The starting design is a 71-residue helical minibinder set against a DUF985 domain-containing protein from Burkholderiaceae. It meets a surface made largely of loops, using its first helix, the loop that follows and its fourth helix.

Target sequence: MPDSRANAEQLIRRFDLKPHPEGGFFAETYRSAARVLRAGEPSETENTRAASTAIYYLLCDGAHSAWHRIRSDEVWHFYAGEPLLVHVLDESDAGGALVTHRLGNPLTHPDTVCQAVVPAGMWFAAECADPVAFALVGCTVAPGFEFSEFELAELDSLKARHPRHAELIGRLGPAR

Starting binder sequence: MRERLYRQARYLFLPYFSEEELERLFEDFMRYYDEKTGGRLERELANEEFFREANRELMRYLERELERKNR

Backbone model:
């Protein structure tokens, strides 16, 4: 892609995307004024959260989204660029399966999907399929994203639980 | 275990705070939370359920501080 960097820079300016210190760019575009509770949680105000949130998220320059999880389903929506991989470790099954979603434009990359769901509580990470490319996606979270429900993986612990995938786990850890 | 807790906060909040601000806020939280446990915080953080509660409280604290900073 001869104009990949220029296209990424244009999108950063167009959508006022903010850098993340560990790579990539993002902006929250939507936070619902509607409030909801998770089933079974007490009805105190501090337990409510927005019904939904959405961001733009851009990966470029070999950056990745490090292994993490949240307490809500997260839907990834492909918008532009080259294919992006979302890797999910399913700890609900005894086998500890790895599922990789290949997001992209299926008219140009037939083995891609436009959307993928990361179920609540599962560990996931993301990277561009081609490290010199960029990808612009949307991520929607319902119930909405709260800092209090984010958890960055401890890589040694995650590798110990998923030894068959230890190399992938190690490669997509946080930069620091 | 306090390093693990700090890494959680740093990953999320470094876009919004300087490193110096974040370290100060983290240390303030840790003193408060250690008093809450009667000085046993480091031992209690080894328990995963306790860690998740402490993490949740730290994130709420930092979110409130971010809102104050932006007023």
């Amino acid at each position: 892609m001869p104009d990949s960097r220029a296209n990424a820079e244009q999108l950063i300016r167009r959508f006022d995307l903010k850098p993340h210190p560990e790579g990539g760019f993002f902006a929250e575009t939507y936070r619902s004024a509607a409030r909801v509770l998770r089933a079974g949680e007490p009805s105190e105000t501090e337990n409510t959260r927005a019904a939904s949130t959405a961001i733009y998220y851009l990966l470029c320059d070999g950056a990745h989204s490090a292994w993490h999880r949240i307490r809500s389903d997260e839907v990834w929506h492909f918008y532009a660029g080259e294919p992006l991989l979302v890797h999910v470790l399913d700890e609900s099954d005894a086998g500890g399966a790895l599922v990789t979603h290949r997001l992209g434009n299926p008219l140009t990359h037939p083995d891609t999907v436009c959307q993928a769901v990361v179920p609540a509580g599962m560990w996931f990470a993301a990277e561009c399929a081609d490290p010199v490319a960029f990808a612009l996606v949307g991520c929607t979270v319902a119930p909405g994203f709260e800092f209090s429900e984010f958890e960055l993986a401890e890589l040694d612990s995650l590798k110990a639980r998923h030894p068959r995938h230890a190399e992938l786990i190690g490669r997509l850890g946080p930069a620091r | 275990m306090r390093e693990r807790l700090y890494r959680q906060a740093r990953y999320l909040f470094l876009p919004y705070f300087s490193e110096e601000e974040l370290e100060r806020l983290f240390e303030d939280f840790m003193r408060y939370y250690d008093e809450k446990t009667g000085g046993r915080l480091e031992r209690e953080l080894a328990n995963e359920e306790f860690f998740r509660e402490a993490n949740r409280e730290l994130m709420r604290y930092l979110e409130r501080e971010l809102e104050r900073k932006n007023r």

On the binder's first helix, Tyr11 lies among the target's His20, Glu22, Ala66, Phe150 and Leu152, while Arg4 and Arg7 pair with target glutamates. Binder residues Leu12, Phe13, Tyr16, Met59 and Glu63 gather around the target's Phe147.

All structures and outcomes described here come from computation, and none has been checked by experiment. Each mutant is made from, and compared with, the best design so far, called the incumbent.

## Mutant 1: R10D

With R10D, on the first helix, predicted affinity decreases. The binder's Arg10 lies against target Arg176 despite their like charges, whereas the shorter aspartate hardly reaches it. Binder Arg4 also loses its salt bridge to target Glu151. An opposite charge apparently does not make up for lost reach, and Arg10 stays.

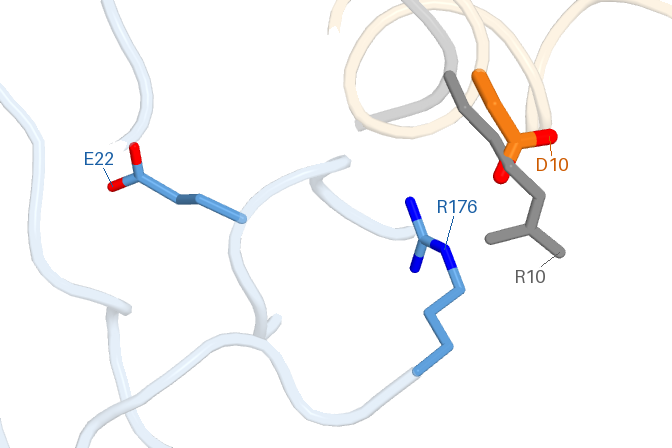
R10D beside target Glu22 and Arg176, with the old side chain in gray, the new one in orange and target residues in blue. These views use one predicted model apiece and draw its polar contacts as dashes; the text goes by what most predictions agree on, which may be fewer bonds.

## Mutant 2: Y11L

The Y11L mutant is expected to be a much weaker binder. In the incumbent, Tyr11 touches polar and nonpolar target residues alike, and its backbone hydrogen-bonds to target His20. With leucine, the binder cannot be placed reliably. The broad aromatic ring probably fills this site in a way that a smaller, branched side chain cannot.

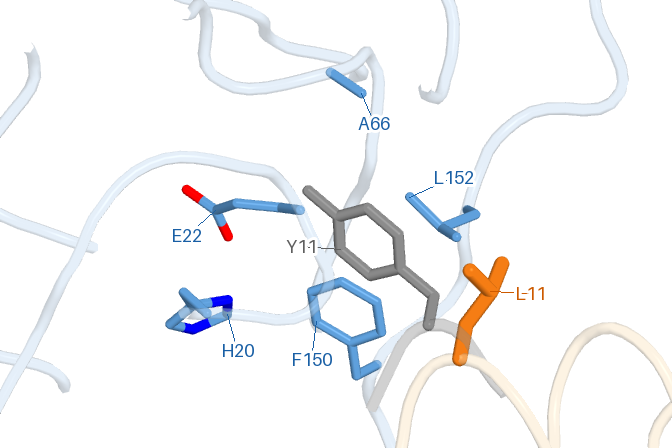
Y11L among target His20, Glu22, Ala66, Phe150 and Leu152.

## Mutant 3: M59W

Computed binding goes down sharply with M59W, on the fourth helix. The binder's Met59 rests on target Phe147 and Ser148; tryptophan keeps both and adds Phe150. These contacts do not explain the loss, although a rigid, bulky ring may fit less easily than flexible methionine. The incumbent stands.

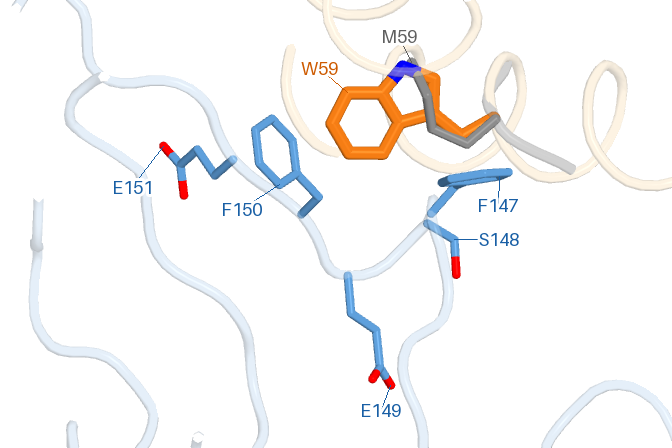
M59W with target Phe147, Ser148, Glu149, Phe150 and Glu151.

## Mutant 4: Y16F/M59R

The modelled interaction gets much weaker with Y16F/M59R. In the binder's loop, Phe16 keeps contact with target Phe147 and adds Phe26, while the new Arg59 hydrogen-bonds to the target backbone at Phe147 and Phe150. Placing a charge among aromatic rings may cost more than those bonds repay, but the effects of the two edits cannot be separated. Neither is kept.

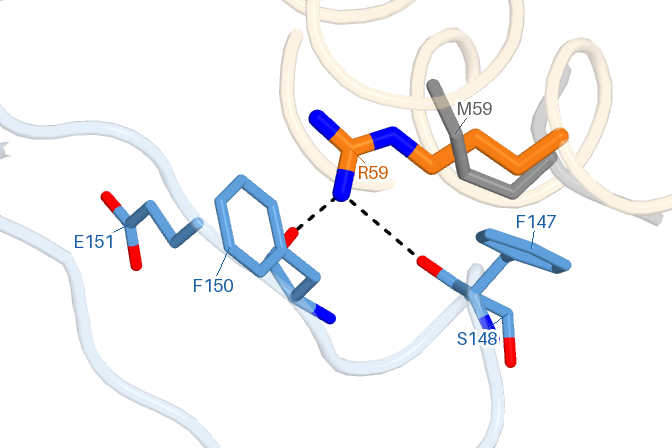
M59R with target Phe147, Ser148, Phe150 and Glu151.

## Mutant 5: L12P

The L12P mutant is predicted to bind more tightly and becomes the incumbent. Proline, late in the first helix, touches target Phe147 and Phe150 just as leucine does, but contacts shift around it. Binder Pro15 reaches target Phe26, Gln8 meets target Glu154, and Tyr11 trades its hydrogen bond with target His20 for one with Glu22. The salt bridges from binder Arg4 to target Glu151 and from binder Arg7 to target Glu154 are lost. Proline restricts the backbone, so the gain may come from reseating this segment.

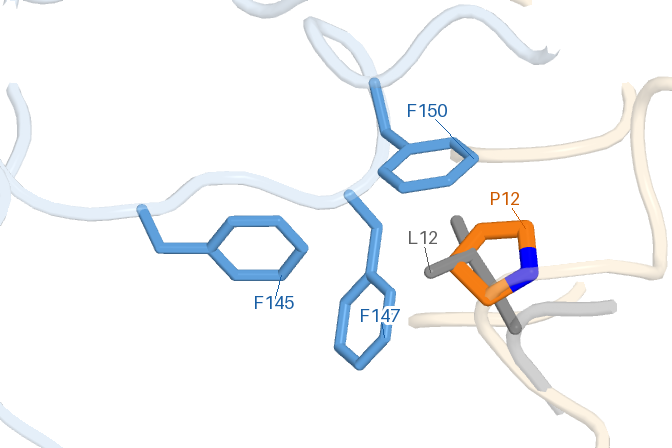
L12P beside target Phe145, Phe147 and Phe150.

## Mutant 6: P15K/Y16V

Predicted affinity decreases greatly with the loop edits P15K/Y16V. Binder residue 15 loses touch with target Pro21, and residue 16 with target Phe26. A new salt bridge from binder Arg10 to target Glu22 does not rescue the mutant. The loop's two rings seem better suited to this surface, though this pair alone cannot show which matters more.

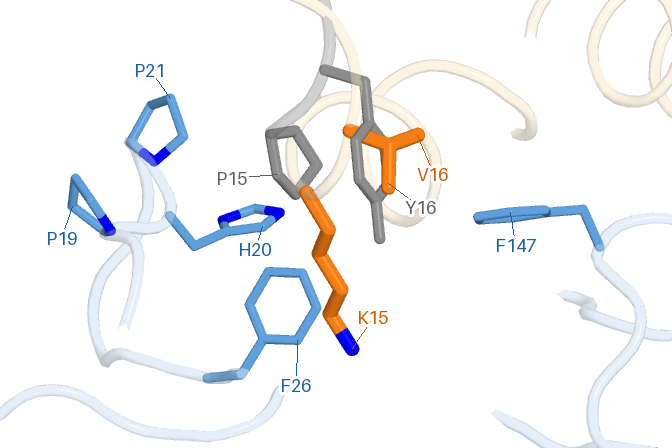
P15K/Y16V with target Pro19, His20, Pro21, Phe26 and Phe147.

## Mutant 7: R7L

With R7L, computed binding goes up, and the edit is carried forward. The incumbent's Arg7, on the first helix, only grazes target Leu152, whereas leucine settles against target Arg176. Binder Arg10 gains a salt bridge to target Glu22, and the Tyr11 hydrogen bond returns from target Glu22 to His20. Leucine plausibly offers the target's arginine a nonpolar surface while removing a nearby positive charge.

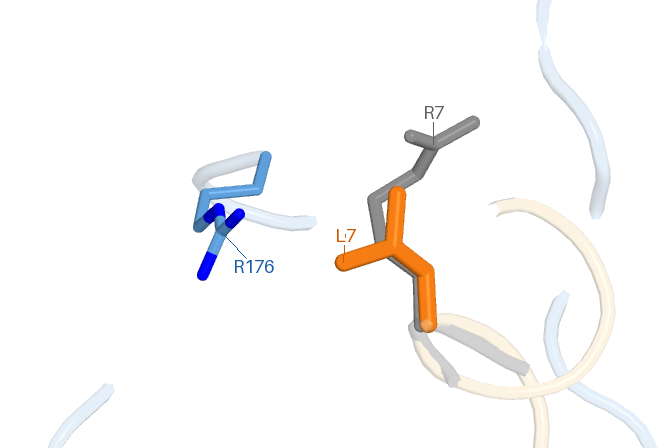
R7L next to target Arg176.

## Mutant 8: R4E/Q8I

R4E/Q8I, early in the first helix, is predicted to bind far more weakly. The salt bridge from binder Arg4 to target Glu154 gives way to two neighbouring negative charges. Isoleucine cannot reproduce the hydrogen bond from binder Gln8 to the backbone of target Leu152, and scarcely meets that residue. Either loss could account for the result, and both edits are dropped.

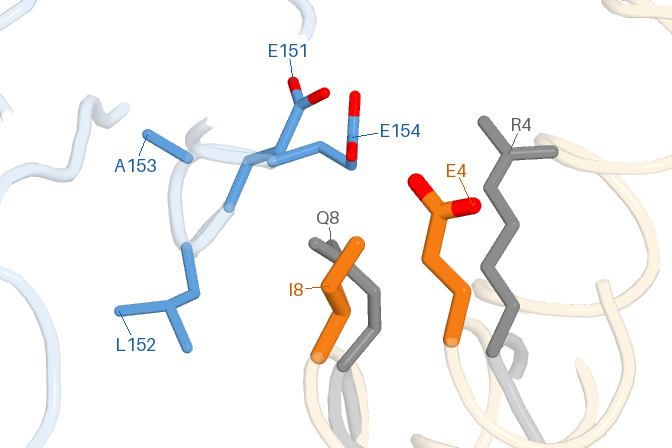
R4E/Q8I with target Glu151, Leu152, Ala153 and Glu154.

## Mutant 9: E63D/E67R

The modelled interaction gets stronger with E63D/E67R, and both fourth-helix edits join the incumbent. Binder Asp63, like the glutamate before it, touches target Phe147 and sits near the acidic Glu146. Binder residue 67, previously without a steady partner, now just reaches that glutamate, and Tyr11 gains a hydrogen bond to the backbone of target Ala66. Less negative charge near target Glu146 may help, but neither edit can be credited alone.

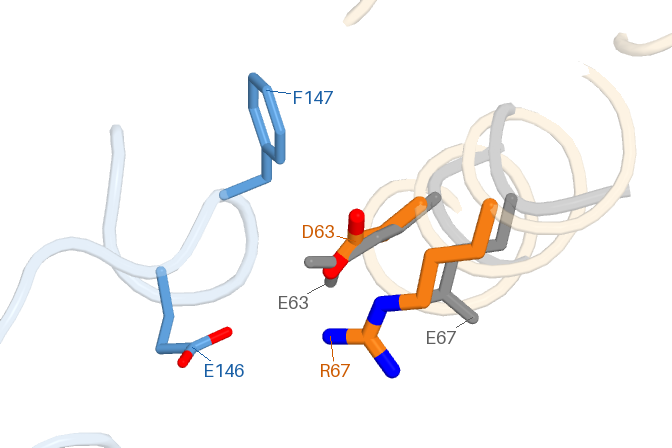
E63D/E67R near target Glu146 and Phe147.

## Mutant 10: P12A/D63E

P12A/D63E is expected to be a far weaker binder. Both edited positions keep their target partners, yet binder Arg4 loses its salt bridge to target Glu154 and Leu7 leaves target Arg176. This would fit a role for Pro12 in positioning the first helix, although the return to glutamate at position 63 may also contribute. The incumbent is unchanged.

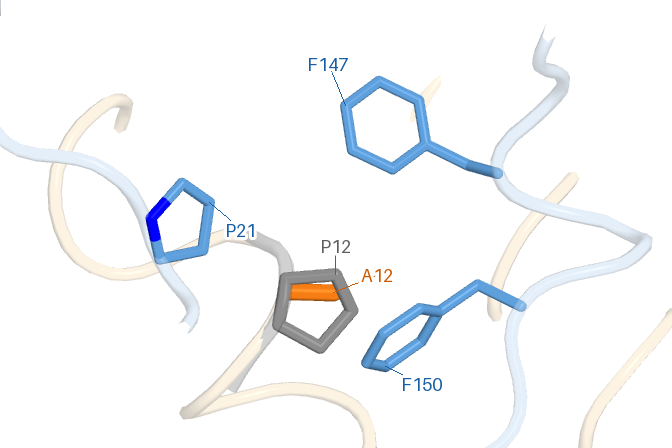
P12A with target Pro21, Phe147 and Phe150.

## Mutant 11: F13E

With F13E, computed binding goes down steeply. The binder's Phe13, near the end of the first helix, leans on target Phe147, and the mutant yields no dependable bound arrangement. A carboxylate, which is costly to remove from water, is probably a poor substitute in this aromatic pairing.

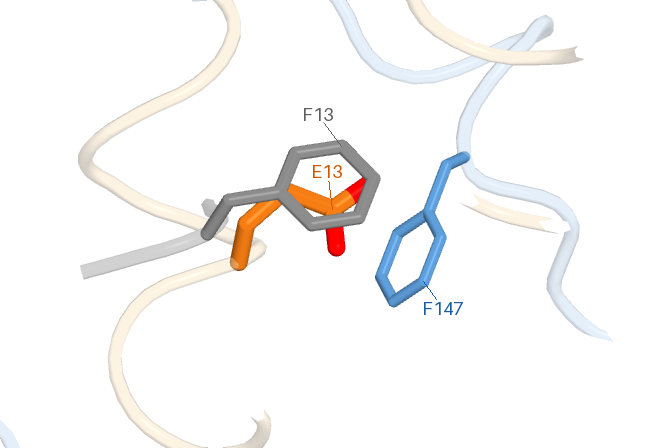
F13E beside target Phe147.

## Mutant 12: E65K

E65K leaves predicted affinity essentially unchanged. Neither glutamate nor lysine at this fourth-helix position makes lasting contact with the target, which probably explains why reversing the charge matters so little. The incumbent keeps Glu65.

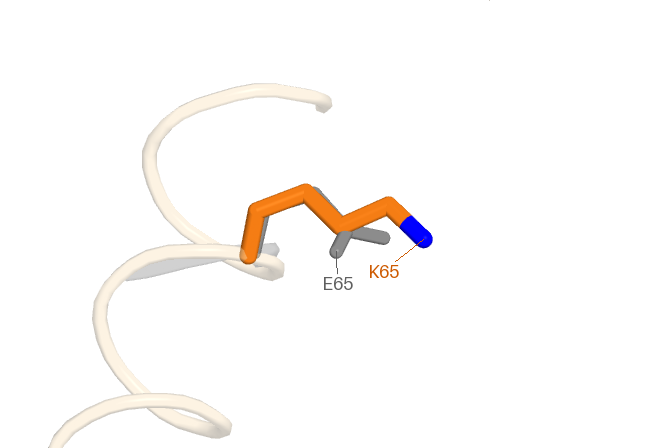
E65K, with no target residue close enough to be drawn.

## Mutant 13: Y16V

Y16V alone makes the modelled interaction much weaker. The incumbent's Tyr16 spans target Lys18, Phe26 and Phe147, while valine holds none of them. Binder Leu7 also parts from target Arg176, and Arg10 loses its salt bridge to target Glu22. Valine appears too short for the gap, so this edit may explain much of the earlier P15K/Y16V result.

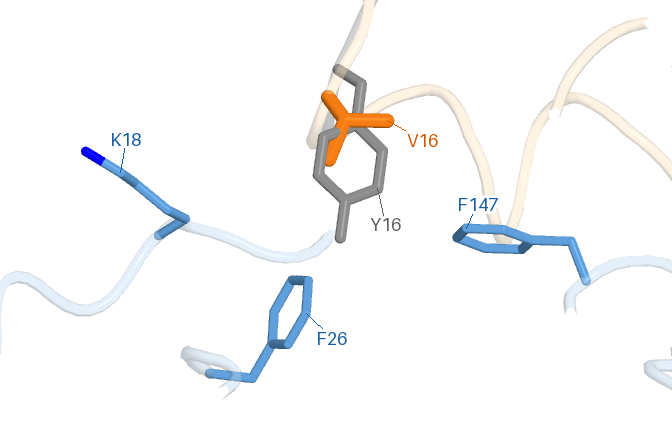
Y16V with target Lys18, Phe26 and Phe147.

## Mutant 14: Y16Q

The Y16Q mutant is predicted to bind much more weakly. Glutamine is longer than valine, but it only brushes target Pro21 and Phe147, and the same contacts of binder Leu7 and Arg10 disappear. Together, the two replacements suggest that this position needs the flat surface of a ring as well as length. Tyr16 remains.

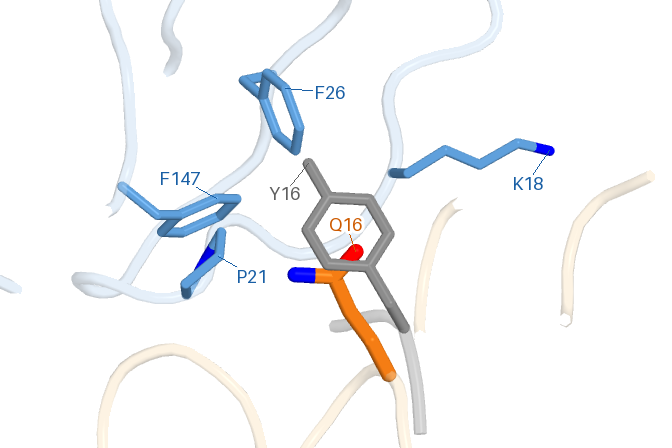
Y16Q with target Lys18, Pro21, Phe26 and Phe147.

## Mutant 15: P15A

Predicted affinity decreases with P15A. The binder's Pro15 nestles against target Lys18, His20, Pro21 and Phe26, of which alanine retains only Phe26. Binder Leu7 and Arg10 also come away from target Arg176. Proline likely supplies both contact surface and a defined loop shape, and it is retained.

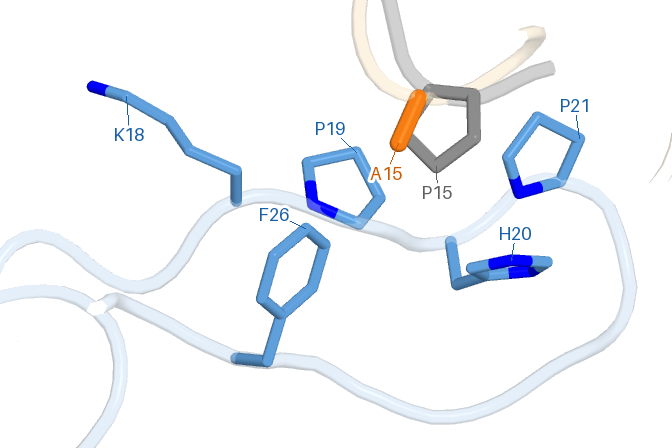
P15A among target Lys18, Pro19, His20, Pro21 and Phe26.

## Mutant 16: L14P

Computed binding goes down a great deal with L14P. At the end of the binder's first helix, Leu14 covers target His20, Pro21 and Glu22, whereas proline reaches only Pro21. Binder Tyr11 also loses contact with target Pro174. Unlike at position 12, proline here gives up leucine's contacts, and it may also distort the helix end. The edit is not kept.

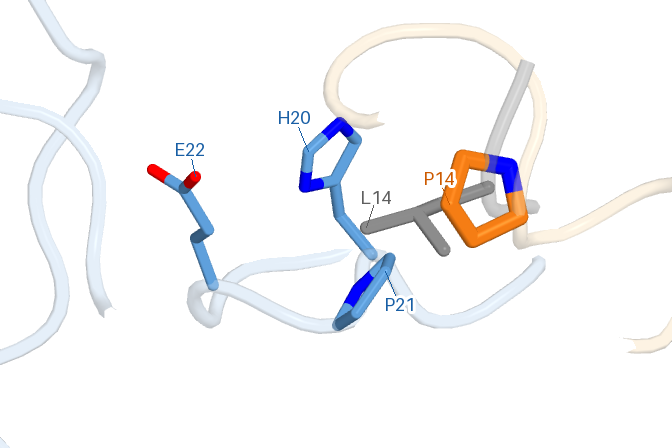
L14P beside target His20, Pro21 and Glu22.

## The final design and what the target favors

The best design overall is mutant 9, which carries R7L/L12P/E63D/E67R and is expected to be a much stronger binder than the starting design. Its interface is modelled with confidence.

Final binder sequence: MRERLYLQARYPFLPYFSEEELERLFEDFMRYYDEKTGGRLERELANEEFFREANRELMRYLDRELRRKNR

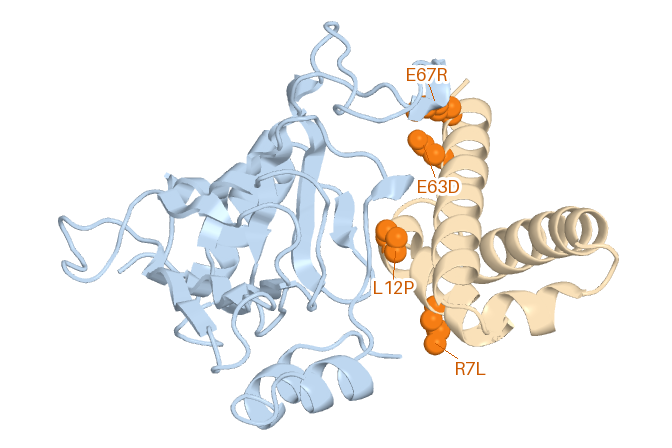
The whole final complex, with the target in pale blue, the binder in pale orange and side chains that differ from the start as orange spheres.

The predictions favor a closely fitted, largely nonpolar stretch at binder positions 11 to 16. Tyrosine at 11 lies between the target's His20 and Phe150 regions, while proline at 12 and phenylalanine at 13 face target Phe147. Leucine at 14 and proline at 15 cover target His20 and Pro21, and an aromatic ring at 16 links target Phe26 with Phe147.

Around this core, they favor leucine at binder position 7 against target Arg176, a long basic side chain at 10 near target Glu22, and flexible methionine at 59. On the evidence of paired edits only, they also favor arginine at 4 for target Glu154, glutamine at 8 for the backbone of target Leu152, and Asp63 with Arg67 near target Glu146.

The changes to avoid, by these predictions, are smaller or non-aromatic replacements at binder positions 11 and 16, an acid at 10 or 13, proline at 14, loss of proline at 15 and tryptophan at 59. Extra contacts alone do not ensure higher predicted affinity; the favored edits are those that leave the central stretch seated against the target's rings.